# Designing a minibinder for a VapC toxin

The target is a bacterial VapC family toxin from a type II toxin-antitoxin system.

Target sequence: MIVLDASAAIDYLVDGGERGDWVRERLPRGAGLAAPHVIDLEVVSGLRRLLACADVTRRQAENGLTDFGELHLTRYPMTIFLDRIWRLRTMLTPYDAAYVALGEALGSPLLTTDARLQAHGHRAAIVAFPG

Starting binder: SYSAKSRKKGKEKLRELKDKVNDPESKKEIIEIIKNMLIGDGEISEAEKADIETIVEDLRKDPKVLKNFIRVIL

Every structure and binding effect here is computed by a prediction model, and none has been measured.

## Binder helix 3 and the target's strand

Problem: The starting binder is the baseline. Its Ile55 rests on target Thr74 and Tyr76, its Arg71 lies near target Arg123, and its Asp62 makes no steady contact. Are I55T, D62N and R71A tolerated without loss of predicted affinity?

Solution: No, predicted affinity is lost. Thr55 hydrogen-bonds to target Tyr76, but binder positions 54 and 55 both leave target Thr74. Ala71 removes a like-charge pairing and makes no contact of its own. No single substitution can be blamed.

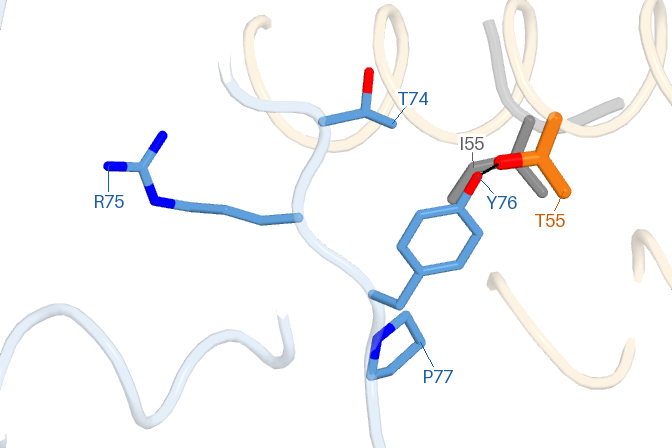
I55T beside target Thr74 and Tyr76, with the old side chain gray, the new one orange and target residues blue. These views use one predicted model apiece and draw its polar contacts as dashes; the description keeps to bonds found in a majority of the models.

Problem: Binder Leu38 packs against target Pro77 and Ile80, Phe69 against target Ile80, Phe81, Ala105 and Leu106, and Leu74 grazes target Arg87. Predict the direction in which L38V, F69Y and L74D, together with I55Q at the strand, shift affinity.

Solution: Downward; affinity likely drops sharply. Asp74 gains a backbone hydrogen bond to target Arg87, but Tyr69 loses target Leu106, and helix 3 loses both target Thr74 and Asp51's hydrogen bond to the strand. The added hydroxyl may suit a hydrophobic patch poorly.

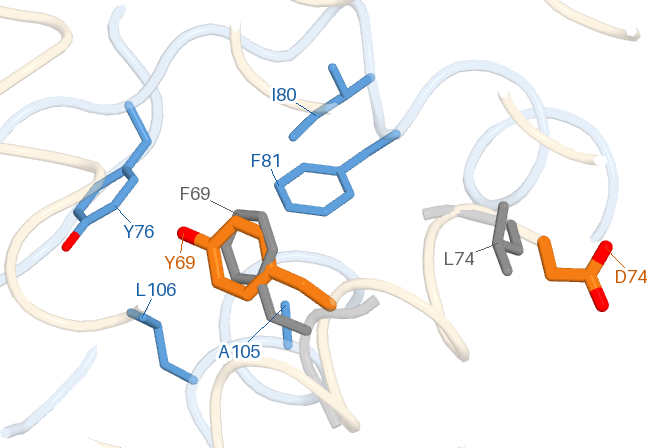
F69Y and L74D, shown with target Ile80, Phe81 and Leu106.

Problem: Binder Asp51 hydrogen-bonds to the backbone of target Arg75, and Ile73 lies on target Ile80 and Phe81. Do D51F and I73F, with L38D and I55V at the packing sites above, do anything to predicted binding?

Solution: Yes, they weaken it greatly, and the variant cannot be placed with confidence. Phenylalanine cannot accept that hydrogen bond and Asp38 brings charge to a nonpolar site, so either might contribute.

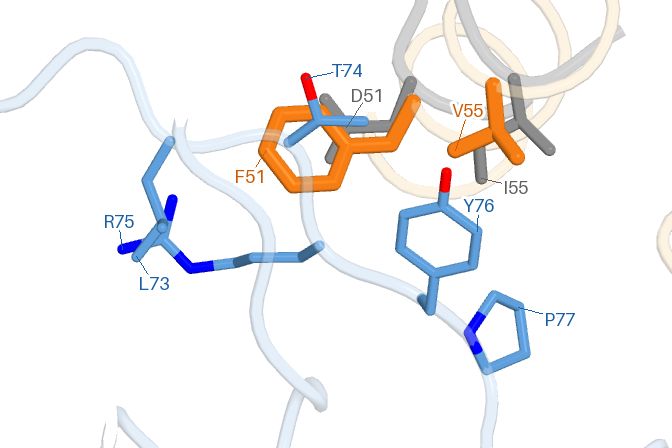
D51F and I55V, overlaid on the baseline pose beside target Thr74, Arg75 and Tyr76.

## Binder helix 4 and its neighbors

Problem: Binder Val65 touches target Leu106, Arg71 faces target Arg123, and Ile44 has no steady partner. Are I44V, V65M and R71K tolerated without loss of predicted affinity?

Solution: Yes, predicted affinity is essentially unchanged, and the baseline stays. Met65 still meets target Leu106 and Lys71 keeps the positive charge, so the interface probably sees much the same chemistry.

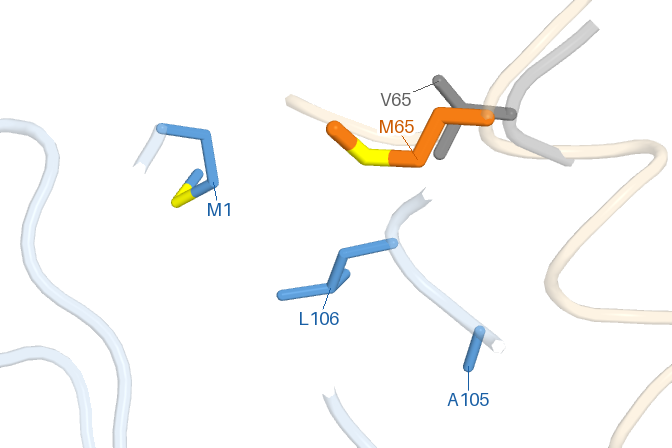
V65M near target Met1, Ala105 and Leu106.

Problem: Binder Val72 nestles among target Phe81, Arg84, Glu104 and Ala105, Met37 covers target Ile80, and Leu74 brushes target Arg87. Which way do M37H, V72I and L74N shift affinity?

Solution: Downward; affinity likely falls a long way. With no reliable binding position, contacts cannot explain the loss. Ile72 might crowd its pocket, or His37 might be too polar for its site.

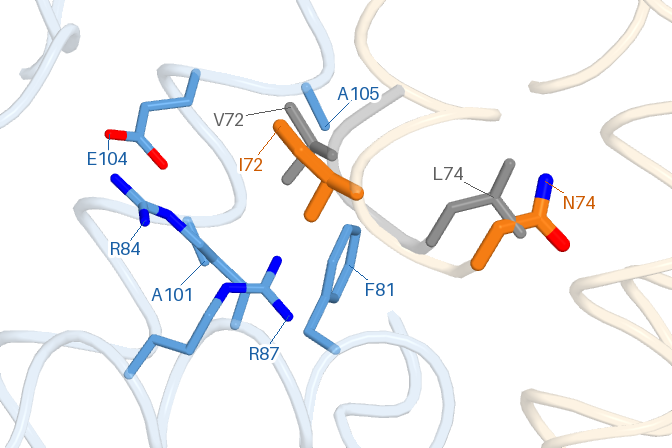
V72I and L74N, overlaid on the baseline pose near target Phe81, Arg84 and Arg87.

Problem: Binder Asp58 only skims target Met1, Val65 meets target Leu106, and Ile39 and Ile70 make no steady contact. Do I39A, D58M, V65M and I70V affect predicted binding at all?

Solution: Yes, they strengthen it, and all four enter the baseline. Met58 packs against target Met1, while Met65 keeps target Leu106. Replacing a charge with a flexible hydrophobic side chain plausibly helps, especially as V65M brought no gain earlier, but D58M is not tested alone.

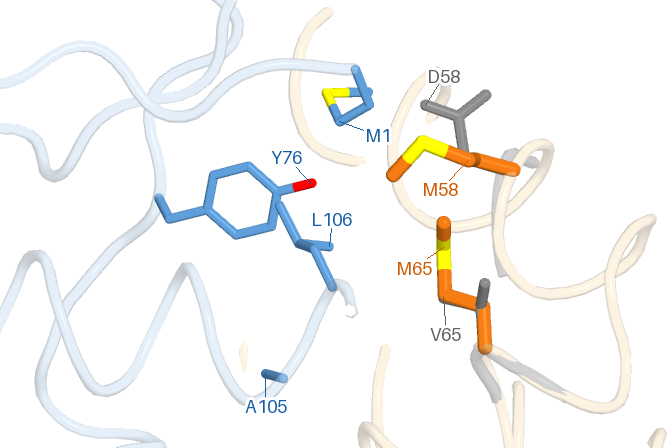
V65M and D58M near target Met1 and Leu106.

## Binder helices 2 and 3

Problem: Binder Leu38 covers target Pro77 and Ile80, Glu48 grazes target His37, and Arg71 neighbors target Arg123. Are L38E, E48Q and R71V tolerated without loss of predicted affinity?

Solution: No, much predicted affinity is lost, even though binder Arg7 gains a salt bridge to target Asp83. Glu38 reaches the same partners as leucine, but holding a carboxylate against nonpolar side chains is probably costly. Val71 removes the like-charge pairing with no evident benefit.

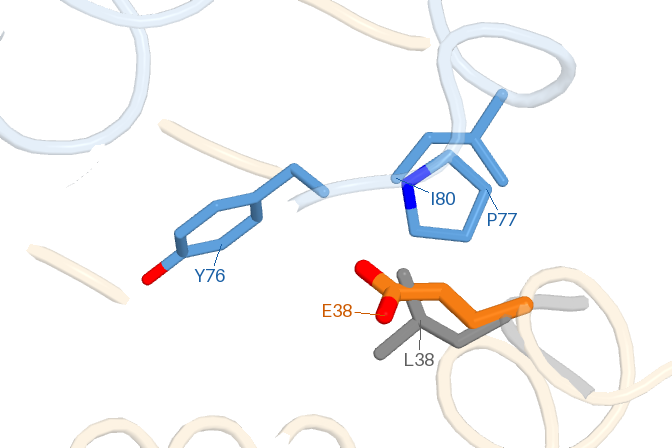
L38E beside target Pro77 and Ile80.

Problem: Binder Met58 rests on target Met1, while Ala39, Ala47 and Arg60 have no steady partners. Predict how A39E, A47Q, M58P and R60E shift affinity.

Solution: Downward; affinity likely drops. Pro58 loses target Met1, binder Asp51 and Ile55 leave target Thr74, and Asp51's hydrogen bond disappears. Proline lacks the backbone NH that a helix needs, so it may distort helix 3.

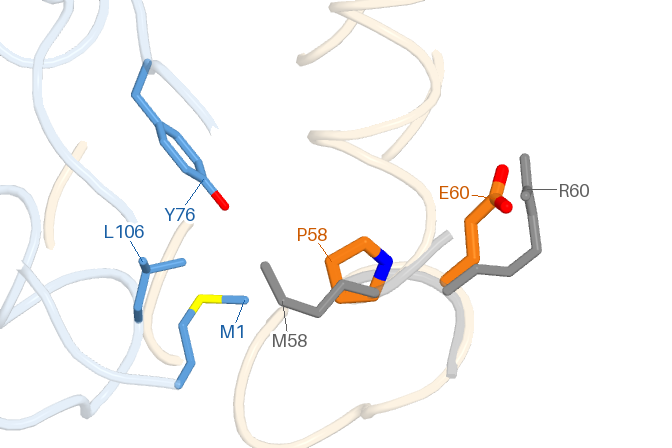
M58P and R60E, shown with target Met1, Tyr76 and Leu106.

## The pocket around binder Val72

Problem: Binder Val72 occupies the pocket by target Phe81. Leu38, Ile55 and Met65 pack against target Pro77/Ile80, Thr74/Tyr76 and Leu106, respectively. Do L38A, I55M, M65G and V72I do anything to predicted binding?

Solution: Yes, they weaken it severely. Ala38 hardly reaches its partners, Gly65 has none, Met55 loses target Thr74 and Ile72 loses target Phe81. Asp51's hydrogen bond also goes. Such widespread loss of packing probably outweighs a new salt bridge from binder Arg7 to target Asp83.

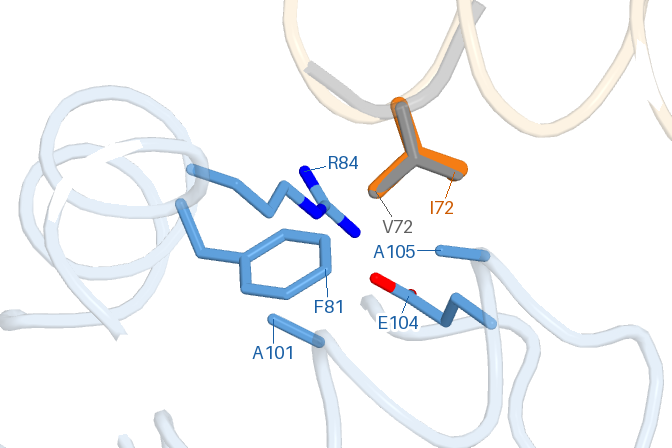
V72I among target Phe81, Arg84, Glu104 and Ala105.

Problem: Binder Asn68 hydrogen-bonds to the backbone of target Glu104 and Ala105, beside Val72's pocket. Ile34 skims target Ile80, and Arg71 is near target Arg123. Are I34A, N68K, R71H and V72A tolerated without loss of predicted affinity?

Solution: No, the predicted loss is large. Lys68 drops the hydrogen bonding and Ala72 keeps only target Ala105. Binder Asp51's hydrogen bond and the packing of Met58 and Met65 vanish too, suggesting that an underfilled pocket and lost polar contacts loosen the wider interface.

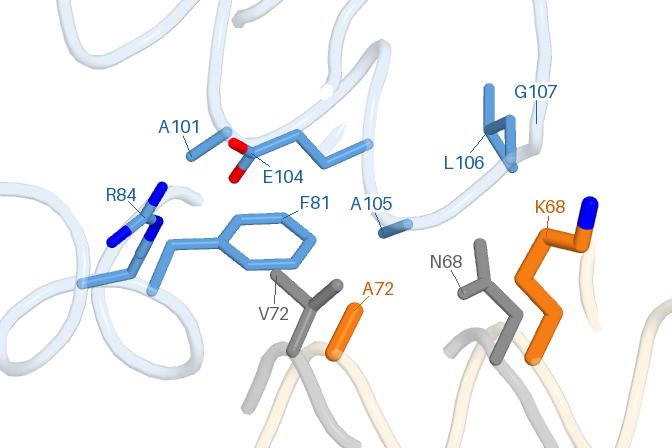
V72A and N68K near target Phe81, Glu104 and Ala105.

Problem: Binder Asp51 and Ile55 hold the target's strand from Thr74 to Tyr76, Val72 fills its pocket, and Leu74 grazes target Arg87. In which direction do D51N, I55A, V72M and L74M shift affinity?

Solution: Downward; affinity likely drops steeply, and the binder shifts position. Met72 keeps valine's partners, but Asn51 and Ala55 leave the strand, and binder Lys11 approaches the like-charged target Arg87. A weakened hold by helix 3 may allow the slip.

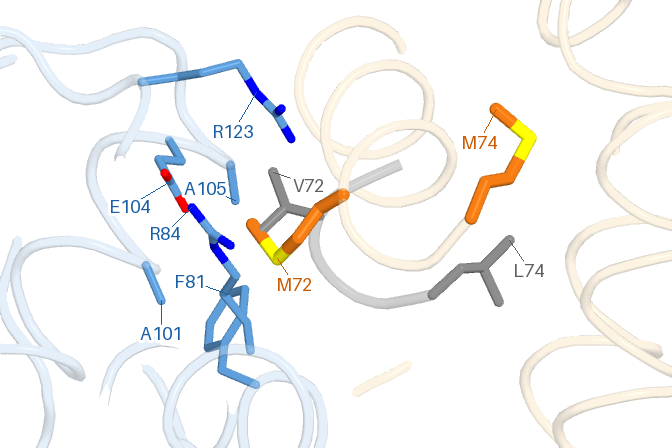
V72M and L74M, shown with target Phe81, Arg84 and Glu104.

## The surface around target Tyr76 and Ile80

Problem: Binder Ile55 lies on target Thr74 and Tyr76, while Lys5 and Leu66 make no steady contact. Do K5E, I55T and L66V change predicted binding?

Solution: Yes, they strengthen it, and all three join the baseline. Thr55 hydrogen-bonds to target Tyr76 and still packs against it. Binder Val72 gains target Ala101, Asn68 packs against target Ala105, and Leu74 forms a backbone hydrogen bond with target Arg87, although Phe69 leaves target Ile80. Helix 4 may be better seated. I55T also appeared in the first, weaker variant, so its value may depend on the accompanying substitutions.

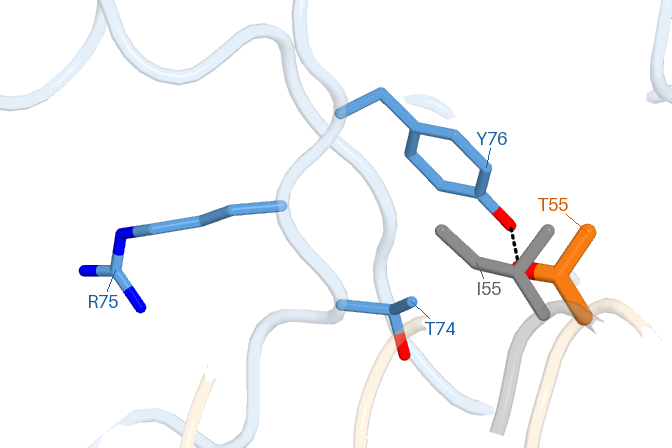
I55T beside target Thr74, Arg75 and Tyr76.

Problem: Binder Lys11 forms a salt bridge with target Asp83, Met37 covers target Ile80, and Leu74 has its backbone bond to target Arg87. Are K11R, M37H and L74R tolerated without loss of predicted affinity?

Solution: No, predicted affinity falls greatly. Arg11 and His37 keep their partners, but Arg74 loses the backbone bond and binder Val72 loses target Ala101. Charge repulsion from target Arg87 may contribute, as may histidine's polarity.

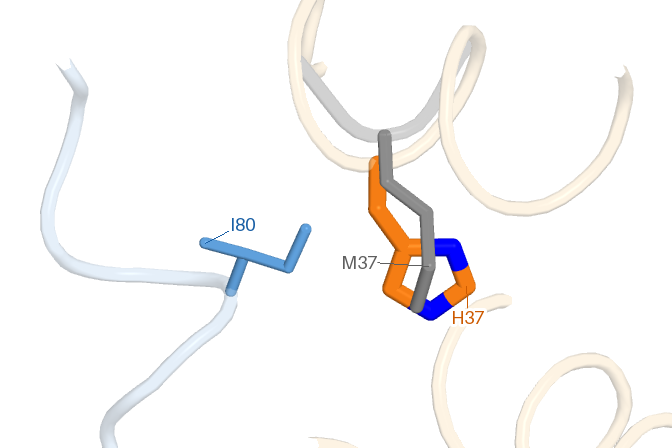
M37H beside target Ile80.

Problem: Binder Phe69 packs against target Phe81, Ala105 and Leu106, Met37 and Leu38 share target Ile80, and Lys11 pairs with target Asp83. Predict how K11R, M37L, L38I and F69W shift affinity.

Solution: Downward; affinity likely declines. Arg11 keeps the salt bridge, and Trp69 adds target Tyr76, Ile80 and a hydrogen bond to the backbone of target Ala105. However, Leu37 only grazes target Ile80 and Ile38 leaves it. The larger ring may displace helix 2, or the new side chains there may simply fit less well.

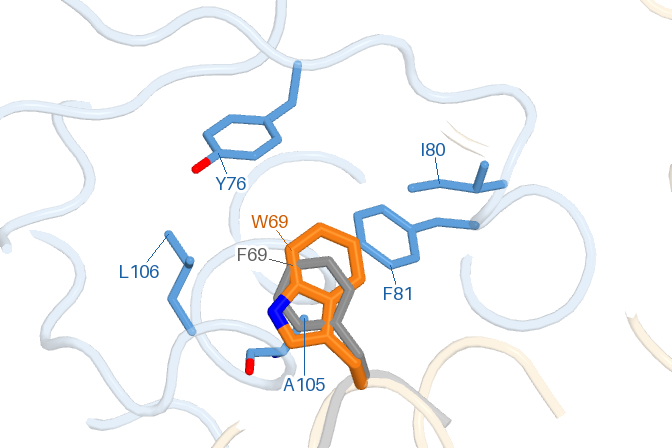
F69W among target Tyr76, Ile80, Phe81, Ala105 and Leu106.

Problem: Binder Leu38 packs against target Pro77 and Ile80, Thr55 against target Tyr76, Met65 against target Leu106, and Arg71 against target Arg123. Do L38T, T55S, M65S and R71M do anything to predicted binding?

Solution: Yes, they weaken it greatly. Ser55 keeps the hydrogen bond, but binder Thr38 and Met37 lose target Ile80, Ser65 scarcely reaches target Leu106, and Met71 has no steady contact. Binder Met58 moves from target Met1 to Leu106. Small polar residues probably leave the hydrophobic surface poorly covered.

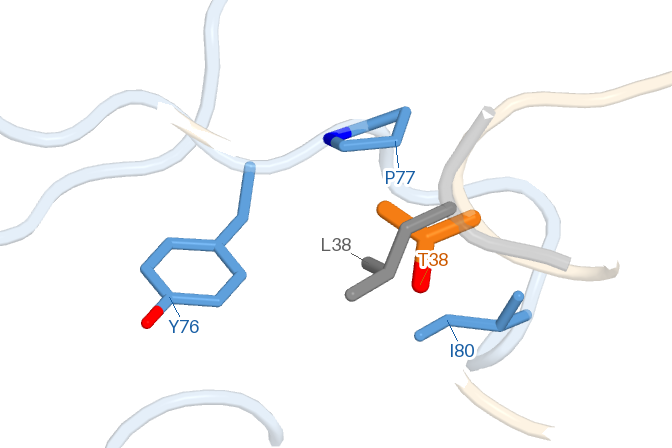
L38T near target Tyr76, Pro77 and Ile80.

Problem: Binder Phe69 and Ile73 share target Phe81, Arg71 rests on target Arg123, and Arg7 brushes target Thr79 and Leu82. Are R7Q, F69W, R71K and I73Y tolerated without loss of predicted affinity?

Solution: No, the predicted loss is large. Trp69 gains target Tyr76 and Ile80 but loses Leu106, Tyr73 loses target Phe81, and binder Met37 leaves target Ile80. Two enlarged side chains may overcrowd this patch.

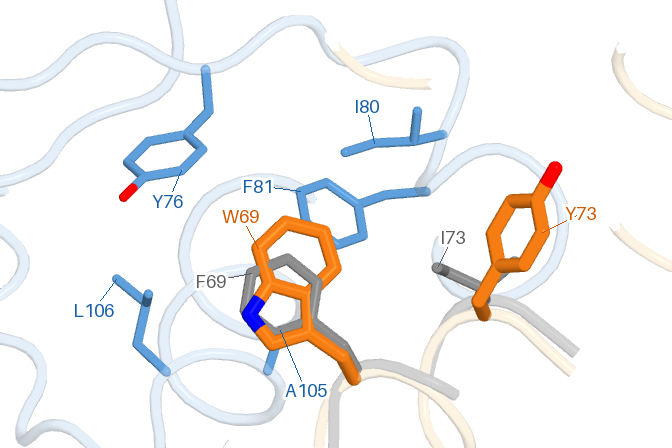
F69W and I73Y near target Tyr76, Ile80 and Phe81.

## The resulting binder

The best design carries K5E, I39A, I55T, D58M, V65M, L66V and I70V. It is predicted to bind far better than the starting binder, with a confidently modelled interface.

Final binder: SYSAESRKKGKEKLRELKDKVNDPESKKEIIEIIKNMLAGDGEISEAEKADIETTVEMLRKDPKMVKNFVRVIL

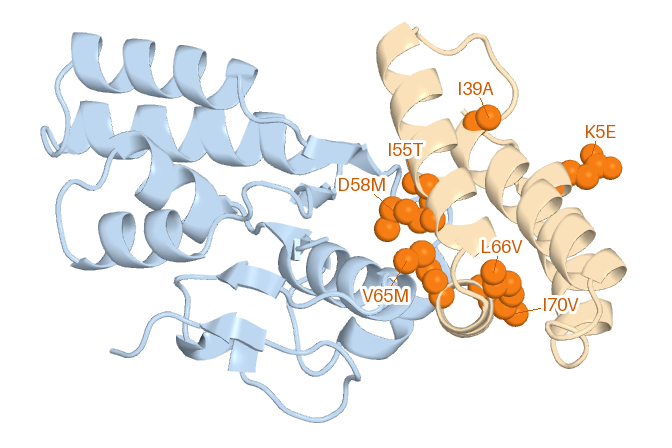
The final complex, with the target pale blue, the binder pale orange and the substituted side chains as orange spheres.

## What this target wants

The predictions favor closely fitting hydrophobic side chains on the binder: Met37 and Leu38 over target Ile80, Phe69 and Ile73 around target Phe81, and Val72 in the pocket by target Ala101 and Ala105. Met58 and Met65 extend this cover to target Met1 and Leu106.

The favored polar contacts are binder Asp51 to the backbone of target Arg75, Thr55 to target Tyr76, Lys11 to target Asp83, and Leu74's backbone bond to target Arg87. Binder Arg71 stays despite the nearby positive charge, since no variant replacing it improves predicted binding.

The predictions discourage small or polar residues at binder positions 38 and 65, larger rings at 69 and 73, resizing Val72, replacing Asp51 or Leu74, and proline in helix 3. Because substitutions always come in groups, these preferences remain inferences.